Replacements in a minibinder against UPF0250 protein HKO88_09215

The target was UPF0250 protein HKO88_09215 from a Xanthomonadales bacterium.

Target sequence: MASVNPPKNTQNEQETLFEFPCKFPVKAMGRDEKSLEALVTGIVLRHAELWMDEPVTTIPSSSGTYLSVTVTIEATSKPQLDRIYQDLTDCEQVLIAL

Starting binder sequence: MSKLLKEFFEATLGVKSSEDFKFMEKYLKARGVKFTEKGGRAPYKLKPKSKSLKSLKKKGKKNPSVLKKAEEAFKKFEFILNKN

In silico complex, binder last:
């Protein structure tokens, strides 16, 4: 018996919203310390190039406890992104990244 | 409890109220995103998804913008965590 309606397991649920190459903002948060921006930037740009002159930006969190660093890259493949997020995960100063 | 997660969602996803944060956290957990908070860090992983989305989607219809943010956030989390 064939499935009459595409079920919840359609490829849209499993497919990414991202088609390569694409503009991809990498965001990482850590404590508000001088080295955080340089650490995050270095990790990300080890594997990617900035998207068209977009500067690395930082935003202090509302309490001032944390700093959010955004590095917007040209993402070219999923394995490239996997390497970036693995290195961010390995960096103790990065408390969470998306 | 999770000040880090709340401020992270605020800074990266524009989630500003405590109600919206709690909804976002519940939605992501129901979709299988698990945050493991230890040592001041909040790494995350994807576990088998929960089946109880119906009530969350109904609650989210009271605030359609936060539901849309939660759905978009999940897709990014899923994309990052889904390794080949």
């Amino acid at each position: 018996m064939a499935s009459v309606n595409p079920p919840k397991n359609t490829q849209n649920e499993q497919e990414t919203l991202f088609e390569f190459p694409c503009k991809f903002p990498v965001k990482a948060m850590g404590r508000d310390e001088k080295s955080l921006e340089a650490l995050v930037t270095g990790i990300v740009l080890r594997h990617a190039e900035l998207w068209m002159d977009e500067p690395v930006t930082t935003i202090p969190s509302s309490s001032g406890t944390y700093l959010s660093v955004t590095v917007t890259i040209e993402a070219t493949s999923k394995p490239q992104l996997d390497r970036i997020y693995q290195d961010l995960t390995d960096c103790e100063q990065v408390l969470i990244a998306l | 409890m999770s000040k880090l997660l709340k401020e992270f969602f605020e800074a990266t996803l524009g989630v500003k109220s405590s109600e919206d944060f709690k909804f976002m956290e519940k939605y992501l957990k129901a979709r299988g995103v698990k945050f493991t908070e230890k040592g001041g860090r909040a790494p995350y992983k994807l576990k088998p998804k929960s089946k109880s989305l119906k009530s969350l989607k109904k609650k989210g219809k009271k605030n359609p913008s936060v539901l849309k943010k939660a759905e978009e956030a999940f897709k990014k989390f899923e994309f990052i965590l889904n390794k080949n």

All structures and effects described here are predictions from a structural model and have not been verified by experiment.

The first mutant carried F79Y, in the binder's fourth helix. Phe79 had packed against target Phe18, Phe20, Phe24, Lys78 and Leu81, and its backbone had hydrogen-bonded to Lys78. Predicted affinity decreased, and the starting design remained the baseline. Tyr79 reached target Leu17 but lost Phe24, Leu81 and the hydrogen bond, with smaller rearrangements of contacts elsewhere. The added hydroxyl probably fitted poorly in this largely nonpolar patch.

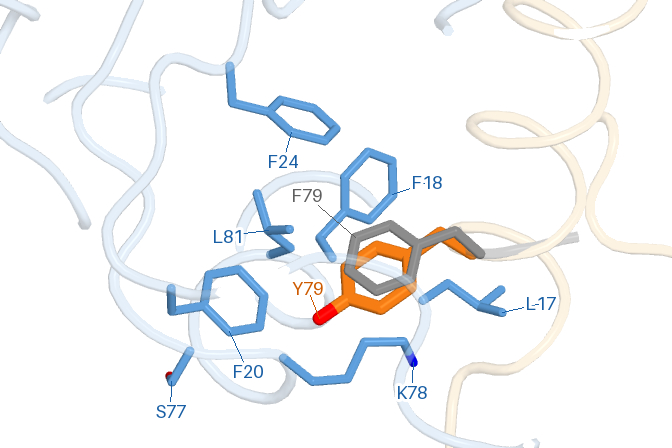
F79Y with target Leu17, Phe18, Phe20, Phe24, Lys78 and Leu81, showing the old side chain in gray, the new one in orange and target residues in blue. Only one of the repeated predictions is pictured each time, with dashes for its possible hydrogen bonds; the text counts only contacts that most of the models share.

F21K replaced a phenylalanine in the binder's second helix that had no consistent contact with the target. Predicted affinity rose, and this mutant became the baseline. Lys21 did not engage the target either. Elsewhere, binder Thr12 gained a hydrogen bond to target Ser68, while binder Phe8 and Tyr44 lost some contacts with target Ile96 or Ala97. The benefit was presumably indirect, perhaps through the binder's own fold.

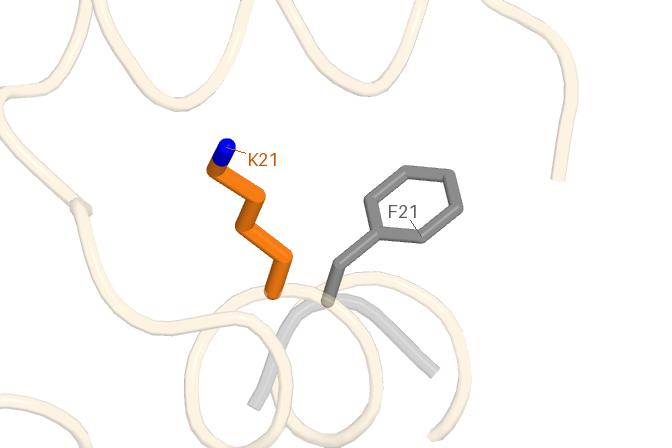
F21K, with no target residue near enough to be drawn.

A11V, P43I and F79Y were then combined. Ala11, in the first helix, had only grazed target Met29, Ile59, Pro60, Ser61 and Ser68. Pro43, in the second strand, had no lasting target contact, and Phe79 occupied its aromatic patch. Predicted affinity fell sharply. The model could not place this binder reliably, and the loss could not be assigned to any one replacement.

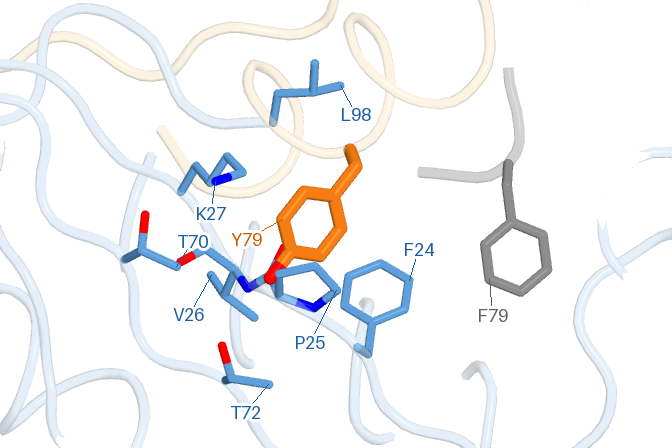
F79Y in the combined mutant, overlaid on the baseline pose, with target Phe24, Pro25, Val26, Lys27 and Leu98.

A11V was also tested alone, adding bulk where alanine had skimmed the target surface around Ile59 and Ser61. Predicted affinity was much lower than for the baseline, and no dependable binding mode emerged. Valine is less favorable in a helix than alanine, but no contacts were available to show whether that mattered here.

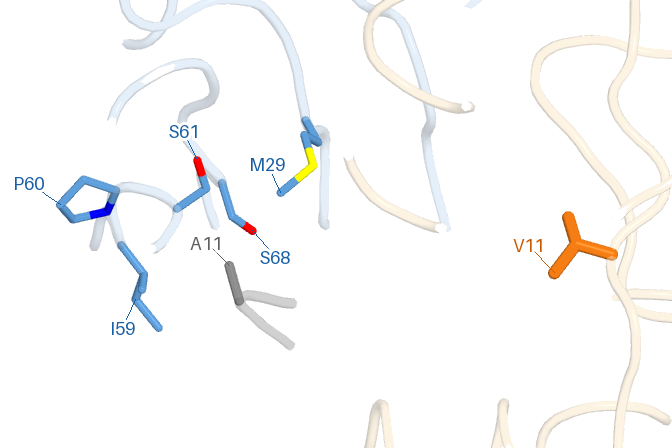
A11V, overlaid on the baseline pose, with target Met29, Ile59, Pro60, Ser61 and Ser68.

In the binder's first strand, E37I exchanged a glutamate that lightly brushed target Leu95 for a branched hydrophobic residue. A large decrease in predicted affinity followed, with the binder's position left uncertain. So marginal a contact did not explain the loss, though this edge position may have needed a polar side chain.

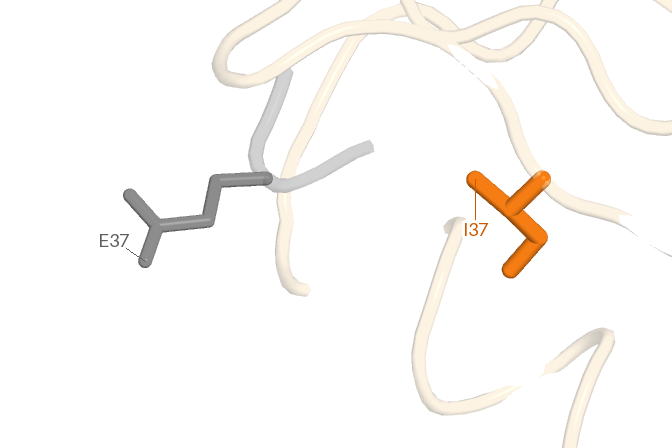
E37I, overlaid on the baseline pose, with no target residue in drawing range.

The next mutant joined A11V and P43I with K47E. Ala11 had made only glancing contact near target Ile59, and neither Pro43 nor the loop residue Lys47 had regularly touched the target. Predicted affinity increased, and all three replacements joined F21K in the baseline. Val11 packed against target Ile59, Ser61 and Ser68, while Ile43 and Glu47 stayed out of the interface. Binder Arg41 packed on target Leu95, and binder Ala42 formed a backbone hydrogen bond to Leu95 and packed on Ile96. The hydrogen bonds from binder Phe79 to target Lys78 and from binder Lys83 to target Gln86 were lost.

Valine plausibly filled space that alanine had left open, but its earlier results showed that any benefit depended on the surrounding sequence. K47E was the only replacement new to this combination, yet it was never tested alone, so the gain was credited to the set.

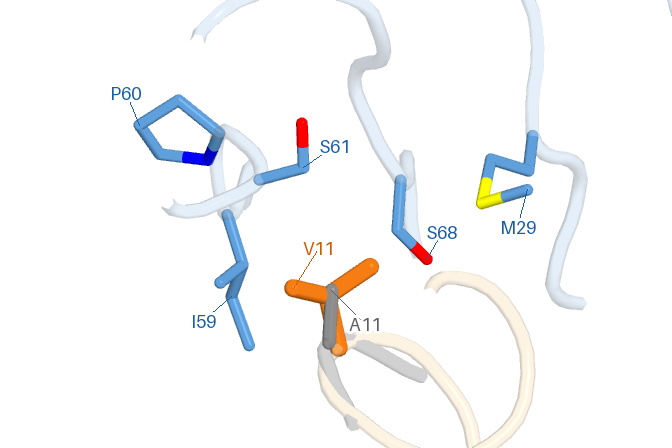
A11V in the mutant also carrying P43I and K47E, with target Met29, Ile59, Pro60, Ser61 and Ser68.

K6E and R31E, in the first and second helices, were introduced together with F79Y. Lys6 and Arg31 had no persistent target contacts, whereas Phe79 lay against target Phe18, Phe20, Phe24, Lys78 and Leu81. Predicted affinity fell steeply, and the complex could not be modelled with confidence. The charge reversals may have disturbed the binder or its electrostatic match to the target, but their effect was not separable from that of the tyrosine.

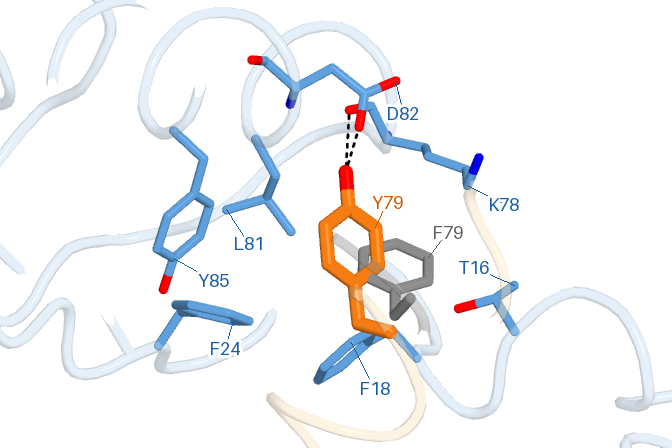
F79Y in the mutant also carrying K6E and R31E, with target Phe18, Phe24, Lys78, Leu81, Asp82 and Tyr85.

F79Y was next made by itself in the current baseline, where Phe79 held those same packing contacts. Predicted affinity was lower. Tyr79 kept target Phe20, Phe24 and Leu81 but lost Phe18 and Lys78. In both backgrounds where it was tested alone, tyrosine thus covered only part of the original patch, suggesting that the site favored a ring without a polar tip.

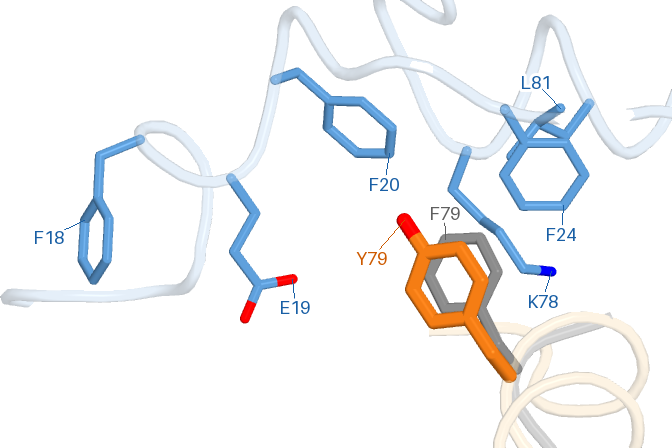
F79Y with target Phe18, Glu19, Phe20, Phe24, Lys78 and Leu81.

E10D shortened a first-helix side chain that had hydrogen-bonded to target Ser62. Although the charge was preserved, predicted affinity decreased greatly, and the model settled on no trustworthy arrangement. Aspartate may have been too short to reach the serine, and it also supports a helix less well than glutamate.

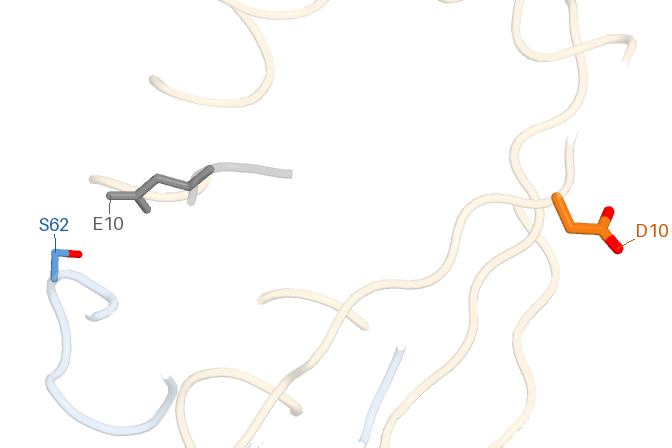
E10D, overlaid on the baseline pose, with target Ser62.

F8Y added a hydroxyl to the first-helix ring that had rested on target Met29, Ile96 and Leu98. The result was a large fall in predicted affinity. The binder shifted on the target, and Tyr8 retained Met29 and Ile96 but not Leu98. This hydrophobic surface probably offered the hydroxyl neither room nor a hydrogen-bonding partner.

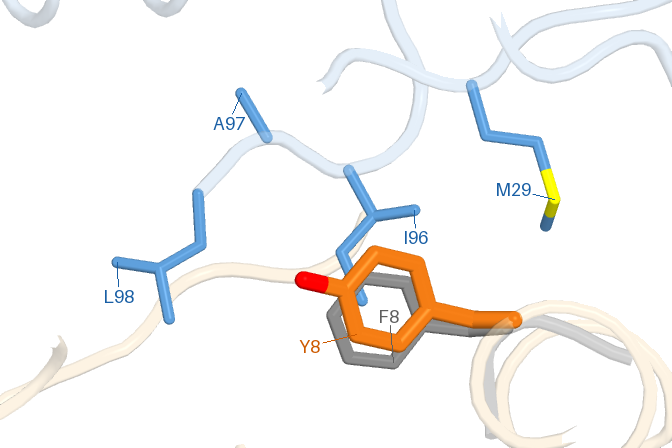
F8Y with target Met29, Ile96, Ala97 and Leu98.

F8V put a smaller nonpolar residue at the same position, in place of the ring that spanned target Met29, Ile96 and Leu98. Predicted affinity was far lower. Val8 made no stable contact, and the binder moved. Binder Lys3 and Leu4 lost their packing on target Thr65 and Met29, respectively, and binder Ala42 lost its backbone bond to target Leu95. Together with F8Y, this suggested that the site required both the reach and the nonpolar character of phenylalanine.

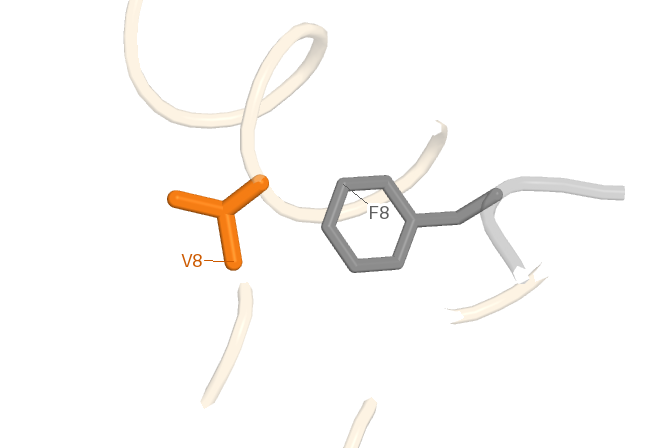
F8V, with the baseline binder overlaid on the mutant's pose and no target residue close enough to show.

R41Y altered the binder's second strand, where Arg41 had hydrogen-bonded to the backbone of target Thr89, Cys91 and Val94 and packed on Leu95. Predicted affinity decreased substantially. In a displaced pose, Tyr41 made only faint contact with target Tyr85, and binder Lys3, Leu4 and Glu10 also lost contacts. Arginine can donate hydrogen bonds to several backbone carbonyls at once, an anchoring role that tyrosine was unlikely to reproduce.

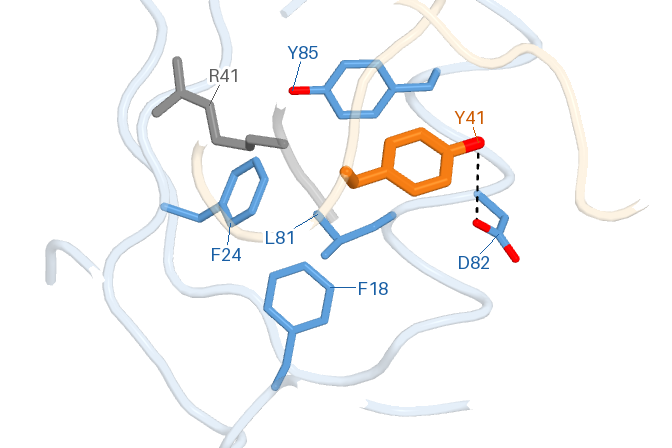
R41Y, with the baseline binder overlaid on the mutant's pose, alongside target Phe18, Phe24, Leu81, Asp82 and Tyr85.

Another mutant combined F8P, V11I and K76E. Phe8 had covered target Met29, Ile96 and Leu98, and Val11 had met target Ile59, Ser61 and Ser68. Lys76, in the fourth helix, had packed on target Phe24 and Leu98 and hydrogen-bonded to the backbone of Pro25 and Leu98. Predicted affinity fell a long way, leaving no reliable complex. Proline could have broken the first helix, and glutamate could not donate lysine's hydrogen bonds, but the individual contributions remained unresolved.

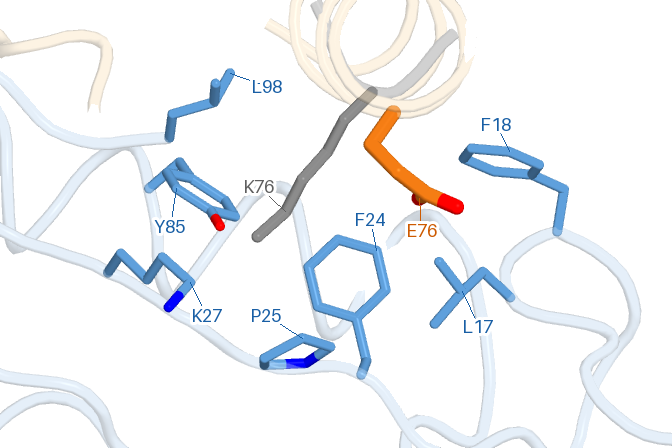
K76E in the combined mutant, overlaid on the baseline pose, with target Phe24, Pro25, Lys27, Tyr85 and Leu98.

Near the binder's N terminus, K3I replaced a lysine that had hydrogen-bonded to target Thr65 and packed against Thr65 and Tyr66. This mutant had much lower predicted affinity and no well-defined placement. Isoleucine offered nonpolar bulk but lacked the long, flexible chain and amino group that seemed to suit this polar rim.

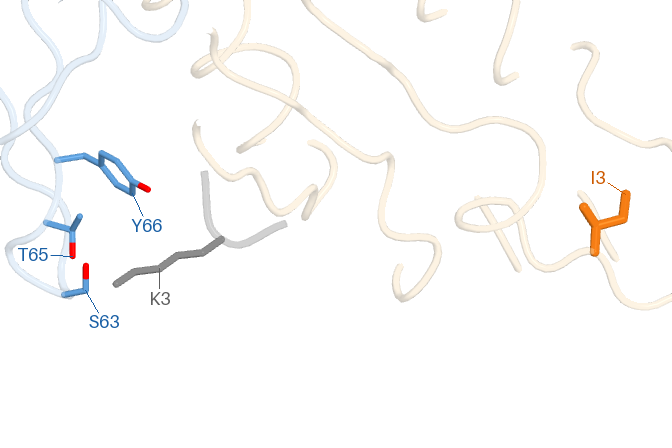
K3I, overlaid on the baseline pose, with target Ser63, Thr65 and Tyr66.

L4F, E7D and F8Y changed one face of the first helix together. Leu4 had packed on target Met29, Tyr66 and Leu95. Glu7 had hydrogen-bonded to target Ser61 and Ser63 and packed on Ser61 and Tyr66, while Phe8 had lain on target Met29, Ile96 and Leu98. Predicted affinity decreased sharply, and the model found no convincing fit. F8Y had been highly unfavorable alone, so little could be inferred about the other two replacements.

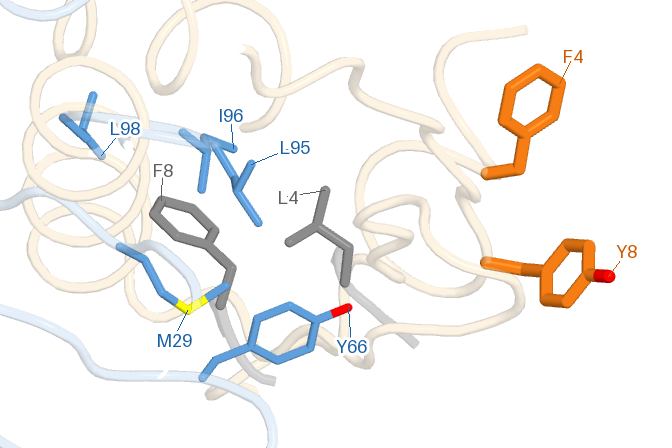
L4F and F8Y, overlaid on the baseline pose, with target Met29, Tyr66, Leu95, Ile96 and Leu98.

E7Q removed the charge, while keeping the length, of the glutamate that had bonded to target Ser61 and Ser63 and leaned on Tyr66. Predicted affinity fell greatly, and the binding mode became uncertain. A carboxylate probably accepted hydrogen bonds from the serines more effectively than a neutral amide could.

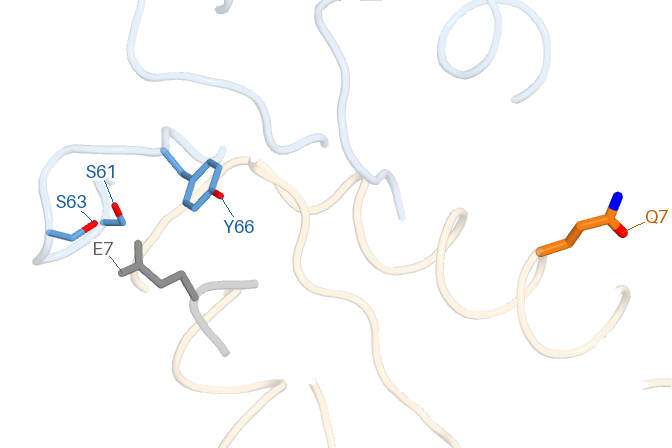
E7Q, overlaid on the baseline pose, with target Ser61, Ser63 and Tyr66.

The best design overall carried A11V, F21K, P43I and K47E. Its predicted affinity was much higher than that of the starting design, and its interface was modelled with confidence.

Final binder sequence: MSKLLKEFFEVTLGVKSSEDKKFMEKYLKARGVKFTEKGGRAIYKLEPKSKSLKSLKKKGKKNPSVLKKAEEAFKKFEFILNKN

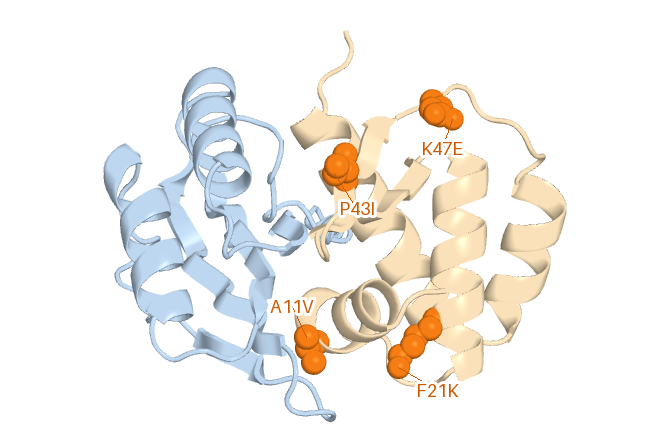
The whole final complex, with the target in pale blue, the binder in pale orange and side chains that differ from the start as orange spheres.

The predictions favored a binder that covered the target's hydrophobic patches with well-fitted nonpolar side chains. Binder Phe8 did so over target Met29, Ile96 and Leu98, and binder Phe79 among target Phe18, Phe20, Phe24 and Leu81. Binder Leu4, Phe35, Tyr44, Phe77 and Ile80 supplied further packing, although none was varied alone. Around these patches, the model preferred specific polar partners: binder Glu7 and Glu10 for the target's Ser61 to Ser63 loop, Lys3 for target Thr65, and Arg41 for the backbone of target Thr89, Cys91 and Val94. Binder Ala42 and Lys76 also bonded to the target backbone.

The replacements to avoid, by these predictions, were tyrosine at binder positions 8, 41 or 79, valine at 8, isoleucine at 3 or 37, and even the conservative E7Q and E10D. Higher predicted affinity came with these positions left intact and with changes mostly outside the contact surface: Lys21, and then Val11, Ile43 and Glu47 taken together.